The binder covers a mixed surface on a DUF6036 domain-containing protein from Gammaproteobacteria: a cluster of acidic side chains, mostly on strands, and a stretch of loops and helices where hydrophobic residues sit among charged ones. All structures and effects here are computed, and none rests on a measurement.

Target sequence: MNRSQLEHIIRASAAILATDQFVIVGSQSILGTYPEATGTFAESVEADLYPMDTPGNAEILSATIGEESHFHSTFGVYADGVSEETSILPAGWRDRLVKVQNENTAGAIGWCLDPTDLAIAKHIAGREKDNLFTAAMAQHGMIDESAFIERLETVDLPPEHRERVLRRFTAQTAAAGPRTDPTDPAECTA

Starting minibinder, 66 residues: NDDDKDGDKSKEEFYELYFEYAELMDELVRQLQYLEKNKDLNDPENGLLYKKILMEFRKAKKHVVV

Predicted starting complex, target first:
Amino acid sequence: MNRSQLEHIIRASAAILATDQFVIVGSQSILGTYPEATGTFAESVEADLYPMDTPGNAEILSATIGEESHFHSTFGVYADGVSEETSILPAGWRDRLVKVQNENTAGAIGWCLDPTDLAIAKHIAGREKDNLFTAAMAQHGMIDESAFIERLETVDLPPEHRERVLRRFTAQTAAAGPRTDPTDPAECTA
Amino acid sequence: NDDDKDGDKSKEEFYELYFEYAELMDELVRQLQYLEKNKDLNDPENGLLYKKILMEFRKAKKHVVV
Repeated sequence: MNRSQLEHIIRASAAILATDQFVIVGSQSILGTYPEATGTFAESVEADLYPMDTPGNAEILSATIGEESHFHSTFGVYADGVSEETSILPAGWRDRLVKVQNENTAGAIGWCLDPTDLAIAKHIAGREKDNLFTAAMAQHGMIDESAFIERLETVDLPPEHRERVLRRFTAQTAAAGPRTDPTDPAECTA
Repeated sequence: NDDDKDGDKSKEEFYELYFEYAELMDELVRQLQYLEKNKDLNDPENGLLYKKILMEFRKAKKHVVV
């Protein structure tokens, strides 16, 4: 989805739940830091979120503006109400959330994952789709390499899984190479 | 210490289940892609199978969100 579609979902979620703060996880949380992200980063039409103050109410979003809802058929994107427990995230992730709040959100706040924390969560999950997404992140210089390594140490992972994550991250980072061209910024459209 | 054992078992059980769902999602995607490429989804039997696999994928996704 694009940034405006995410902002619309934040506004709609706030109206439905009568609360104004949401945690946004999953692939579309990238739009917090990179509002003009396209291509691989924009392929999903699903925003994964929960209300910050009442996370147990997340399922109402799926039932009202979720997949196959009238909202979905009208606007081409949808919300998925998720639980806090379904993402494996490094310590301090809540303090690194990226704020989405403007006139299009009607003053409601979407709190998007930091791109390095998102990359950690996707590498830990390690699905083919996640590995394609993290490879694209590395190619676009969206991951803080030293922060990735440091933050990953805060996750209590089985040693074999940690080794696979580090191996994949290192390989993707090496394949991406250095990005020093000022014409290839975070606002790149793909 | 019993506290260490109880905590370690709970974490190991959580990660084992999490990674099993992540692997299941990859397998279900491969099955969906196979049907899309190799079967006529307008055939009622193939269409029903595709929908059943898609429902299993959505169910697994509730355990792993990234």

The binder's second helix lays F14, Y15, Y18 and F19 against a target patch that includes I88, A125 and P158, then runs past the target's R127 and E128. Its third helix faces the acidic cluster, and its C-terminal tail reaches the target's T86, S87 and K122.

## Mutant 1: V65A

V65A is predicted to make the binder bind far worse than its parent, the starting design. In the tail, V65 rests against the target's D48, V82 and T86, while its backbone hydrogen-bonds to T86 and S87. Alanine gives no reliable binding mode, so this parent may need valine's extra bulk to seat the tail.

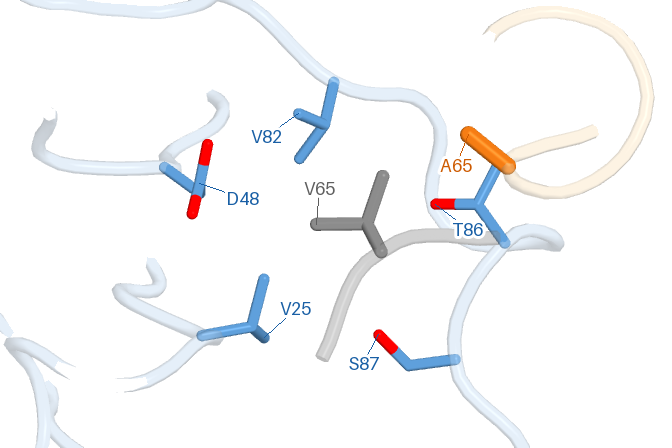
V65A overlaid on the parent's pose, with the old side chain gray, the new one orange and target residues, including D48, V82 and T86, blue. Throughout, dashed lines are the polar contacts of just the one model drawn; the text goes by what most predictions agree on, which may be fewer bonds.

## Mutant 2: R30Y

With R30Y, predicted binding is greatly diminished. R30, on the second helix, only grazes the target's E128, yet the tyrosine mutant cannot be placed with confidence. Losing a positive charge near a glutamate may matter, but so slight a contact explains little.

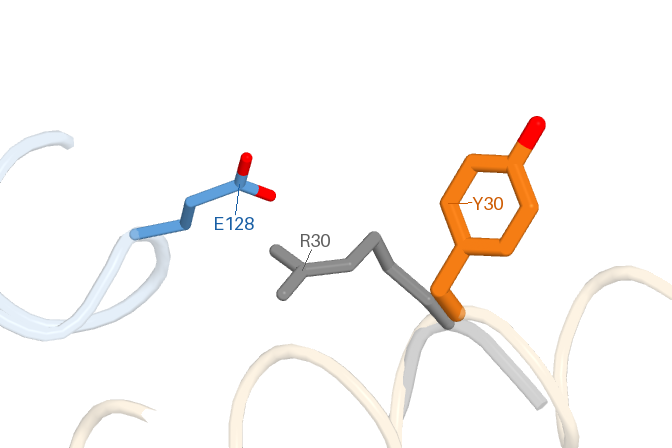
R30Y on the parent's pose, beside target E128.

## Mutant 3: R58I

R58I sharply lowers the computed affinity. R58 reaches from the third helix to form a salt bridge with the target's E67. Isoleucine is short and uncharged, and the loss of that pairing plausibly accounts for the mutant's uncertain placement.

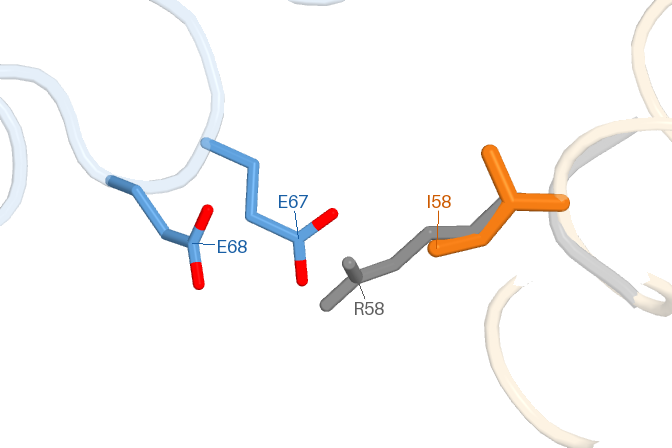
R58I on the parent's pose, with target E67 and E68.

## Mutant 4: A22E

A22E makes the design a much weaker binder in the prediction. A22, on the second helix, lies against the target's R127. A glutamate might seem a natural partner for arginine, but no convincing complex emerges, perhaps because there is room only for a small side chain.

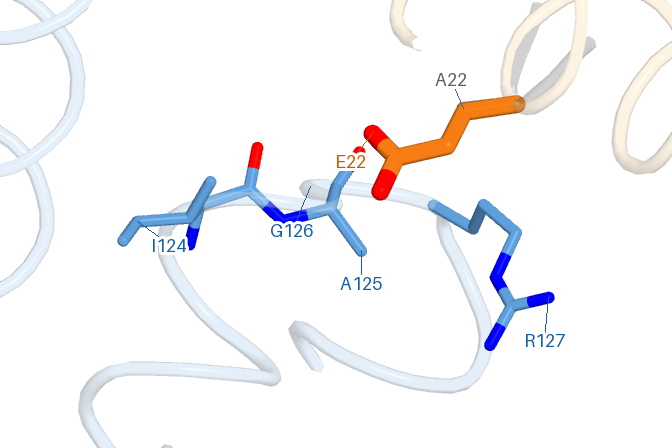
A22E on the parent's pose, beside target residues I124 to R127.

## Mutant 5: K62Y

In the presence of K62Y, modelled binding falls steeply. K62, on the third helix, merely brushes the target's T86, so direct contacts do not explain why the pose becomes doubtful. Its charge may help at longer range, given the acidic surface nearby.

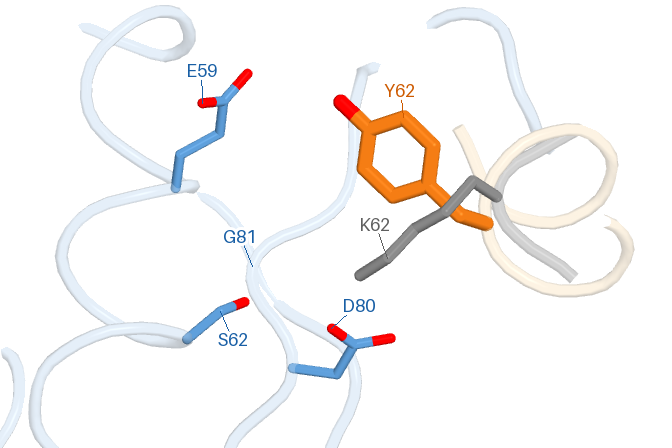
K62Y on the parent's pose, with target E59, S62, D80 and G81.

## Mutant 6: K61L

The effect of K61L is a large drop in predicted affinity. From the third helix, K61 forms salt bridges with the target's E46, D48 and D80. Leucine offers these carboxylates no charge to pair with, a likely reason the mutant lacks a well-defined pose.

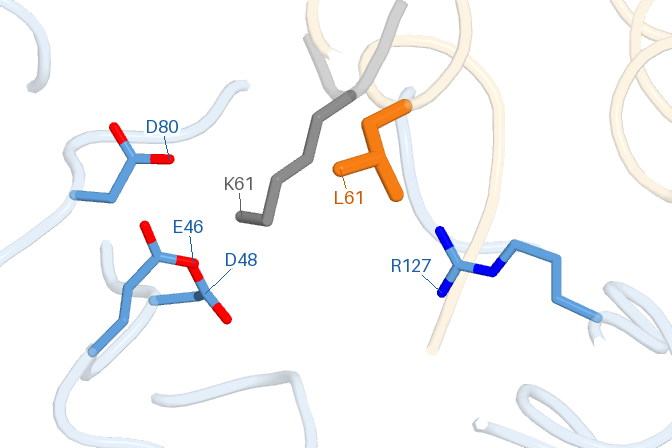
K61L on the parent's pose, with target E46, D48, D80 and R127.

## Mutant 7: K61R

K61R is expected to make the binder bind far worse. Arginine keeps the charge that pairs with the target's E46, D48 and D80, yet it too leaves the complex uncertain. Taken with leucine, this suggests that the site needs both a positive charge and the compact tip of lysine.

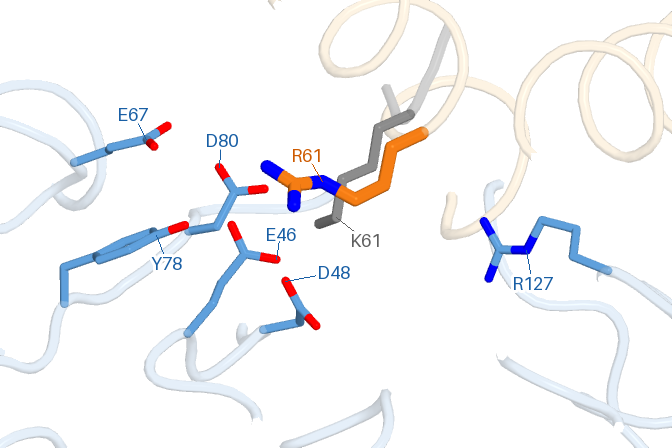
K61R on the parent's pose, among target residues including E46, D48, Y78 and D80.

## Mutant 8: V65N

With V65N, binding appears much diminished in the model. Asparagine is close to valine in size, but puts a polar amide where valine meets the target's V82. No trustworthy pose results, possibly because the amide sheds water without finding good hydrogen-bond partners.

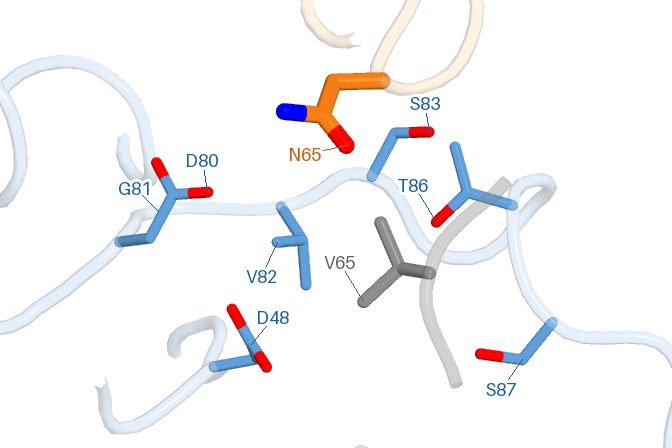
V65N on the parent's pose, near target D48, V82, T86 and S87.

## Mutant 9: V65E

V65E cuts the predicted affinity severely. In valine's place, glutamate would bring a negative charge up to the target's acidic D48 and hydrophobic V82. Repulsion and the cost of burying a charge could both explain why it finds no clear fit.

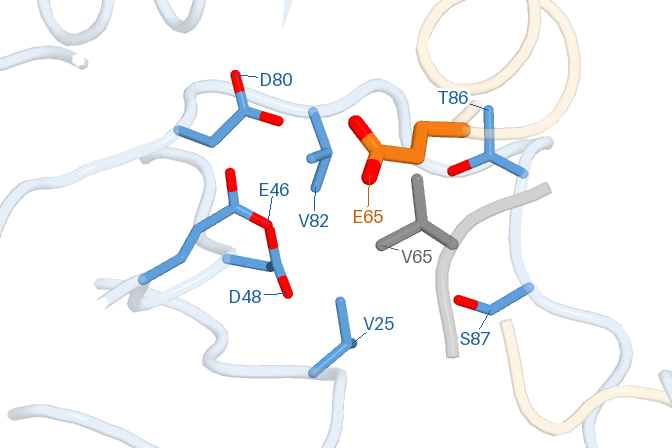
V65E on the parent's pose, near target E46, D48, D80 and V82.

## Mutant 10: R30H

R30H leaves the binder far worse at binding, by prediction. Like tyrosine, histidine replaces the long, charged arginine near the target's E128 with a largely neutral ring, and the placement again becomes unreliable. R30 seems to matter more than its glancing contact can explain.

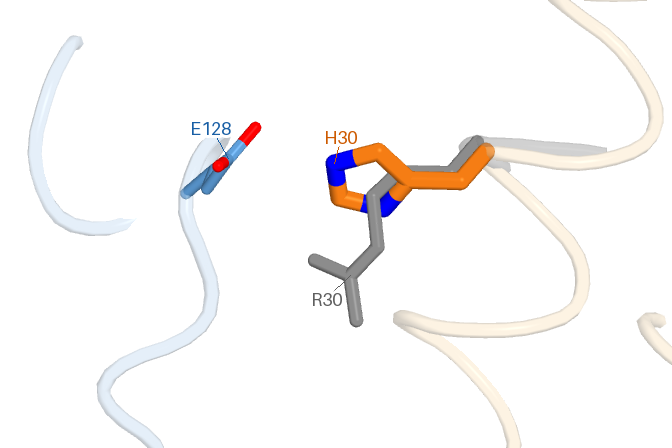
R30H on the parent's pose, beside target E128.

## Mutant 11: Y15N

With Y15N in place, computed binding is much weaker. Y15, on the second helix, nestles against the target's I88, D156, L157 and P158 and hydrogen-bonds to the D156 backbone. Asparagine is probably too short and polar to fill that role, and the mutant has no dependable pose.

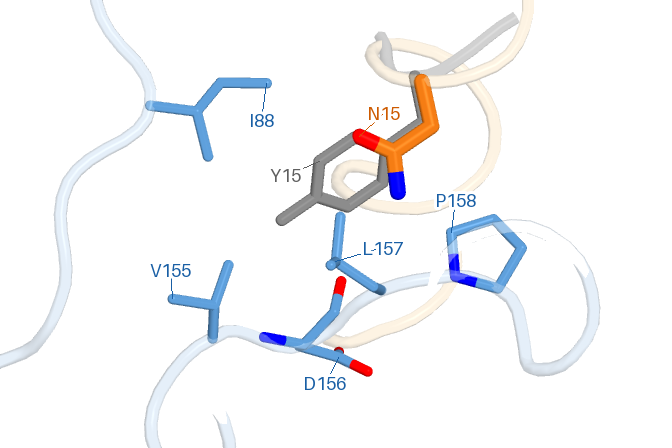
Y15N on the parent's pose, with target I88 and V155 to P158.

## Mutant 12: M25Q

M25Q raises the predicted affinity. M25, on the second helix, leans on the target's R127, and glutamine keeps that contact while adding a hydrogen bond to it. Elsewhere, the binder's Y18 gains a hydrogen bond to the target's T86 backbone and the binder's V64 backbone gains one to R127, although K61 loses its salt bridge to the target's D80. The amide may hold R127 where the tail can also engage it. This mutant becomes the parent.

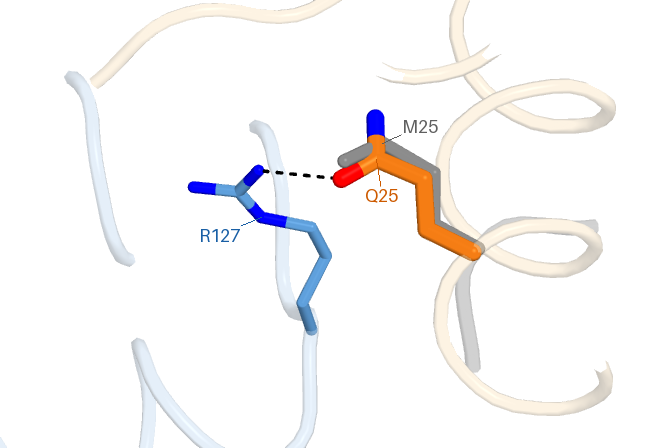
M25Q with target R127.

## Mutant 13: K62E

K62E is predicted to make the new parent bind far worse. Lysine's only contact is still a light touch on the target's T86, yet with glutamate the binding mode is uncertain. Both substitutions tried here remove a positive charge, which fits a longer-range electrostatic role without proving it.

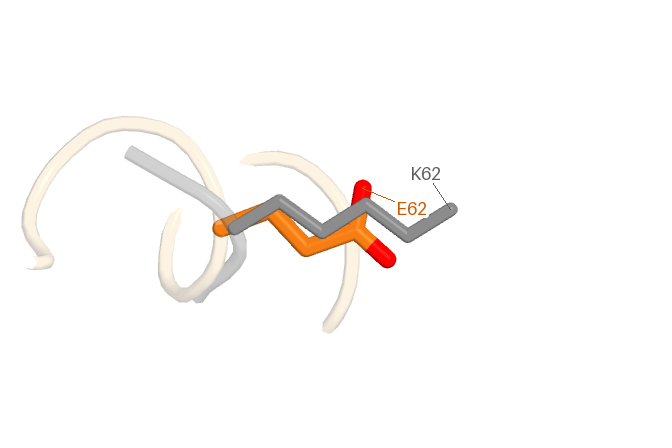
K62E on the parent's pose, with no target residue close enough to draw.

## Mutant 14: V65A

In the presence of V65A, now alongside Q25, modelled binding is enhanced. Alanine gives up valine's packing against the target's D48 and T86, but still touches V82 and keeps the backbone hydrogen bonds to T86 and S87.

The same mutation is very damaging in the starting design, so its effect depends on M25Q. Perhaps the added bonds around the target's R127 secure the tail enough to make valine's bulk dispensable, though the contacts do not show why alanine is actually better. The double mutant becomes the parent.

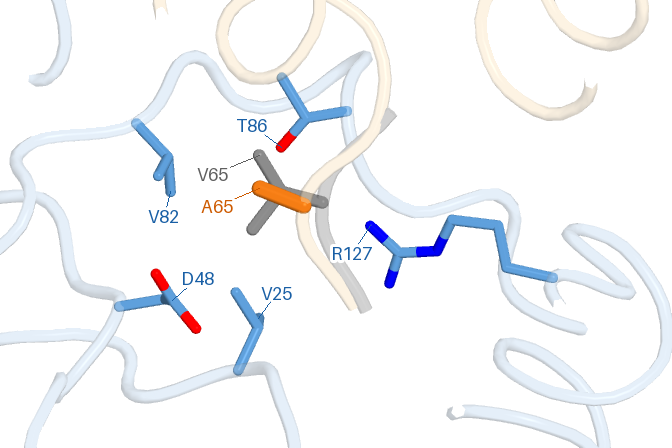
V65A with target V25, D48, V82, T86 and R127.

## Mutant 15: A65G

A65G greatly lowers the expected affinity. Glycine removes the methyl group that meets the target's V82 and makes the backbone more flexible. Either change could loosen the tail, and the mutant cannot be positioned reliably.

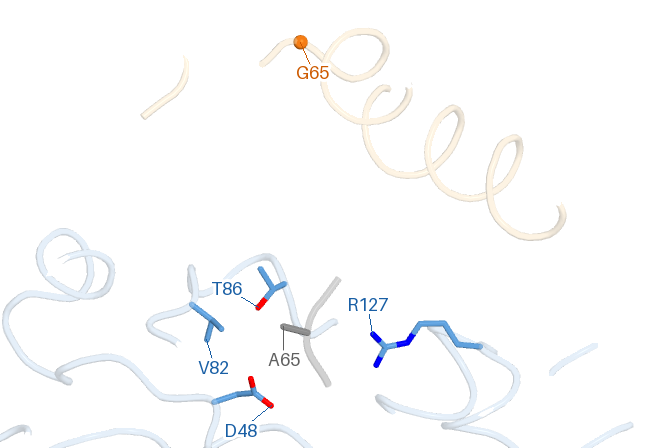
A65G on the parent's pose, with target D48, V82, T86 and R127.

## Mutant 16: Q25S

Q25S makes the binder bind much worse in the model. Where glutamine lies against the target's R127 and hydrogen-bonds to it, serine makes no consistent contact. The binder shifts, and its D26 and V66 lose their packing against the target's E128 and A121, respectively. Since methionine has length and serine has polarity, glutamine's advantage seems to lie in combining them.

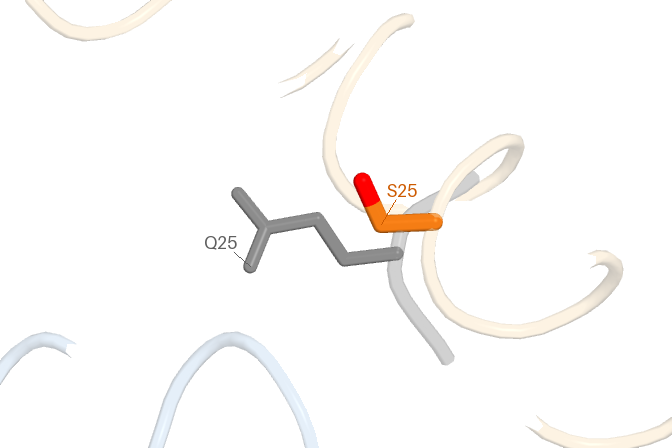
Q25S with the parent overlaid on the mutant's pose and no target residue close enough to draw.

## Mutant 17: R58K

With R58K, predicted binding appears essentially unaffected. In this parent, R58 pairs with both E67 and E68 of the target, while lysine pairs only with E67. Set beside the earlier isoleucine result, this suggests that a positive charge reaching E67 is what counts. The parent keeps R58.

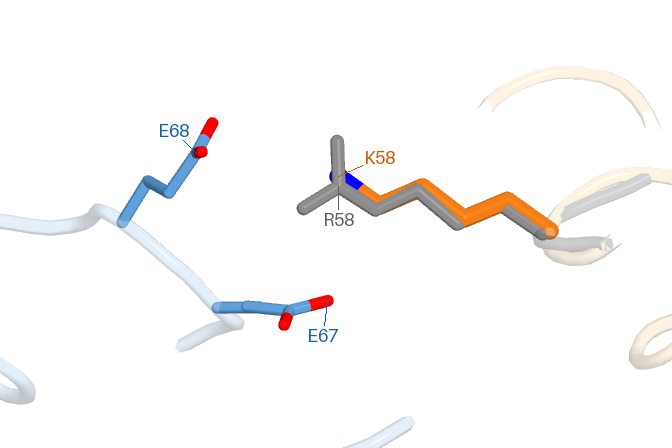
R58K with target E67 and E68.

## What this target wants

The best design carries M25Q and V65A. It is predicted to bind far better than the starting design, with a confidently modelled interface.

Final sequence: NDDDKDGDKSKEEFYELYFEYAELQDELVRQLQYLEKNKDLNDPENGLLYKKILMEFRKAKKHVAV

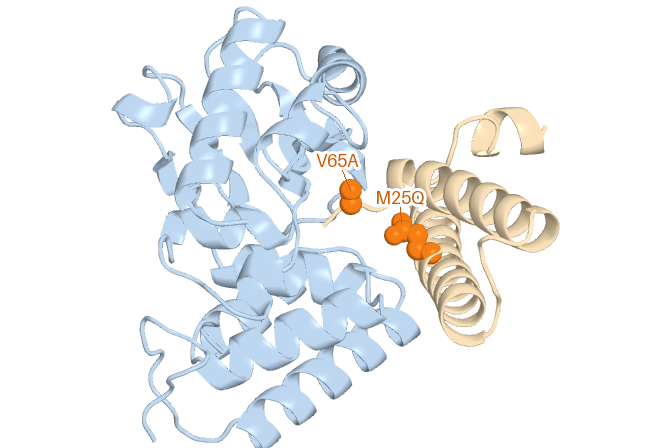
The final complex, with the target pale blue, the binder pale orange and the side chains from M25Q and V65A as orange spheres.

On the binder's second helix, the predictions favor tyrosine at 15 against the target's I88 and P158, a small residue at 22, and a long, neutral hydrogen-bonding side chain at 25, where glutamine engages the target's R127. The binder's aromatic F14, Y18 and F19 and charged K11 and D26 complete that face, though none is tested by mutation.

On the third helix they favor positive charge facing the target's acidic cluster: lysine at 61, and arginine or lysine at 58. In the tail they favor backbone hydrogen bonds from residues 64 to 66 and a small hydrophobic side chain at 65, with alanine preferred only once Q25 is present.

They disfavor glycine or polar residues at 65, short polar ones at 15 or 25, glutamate at 22, and even arginine at 61. They also argue for keeping the binder's R30 and K62, where every replacement tried is predicted to be costly despite how little these residues touch the target.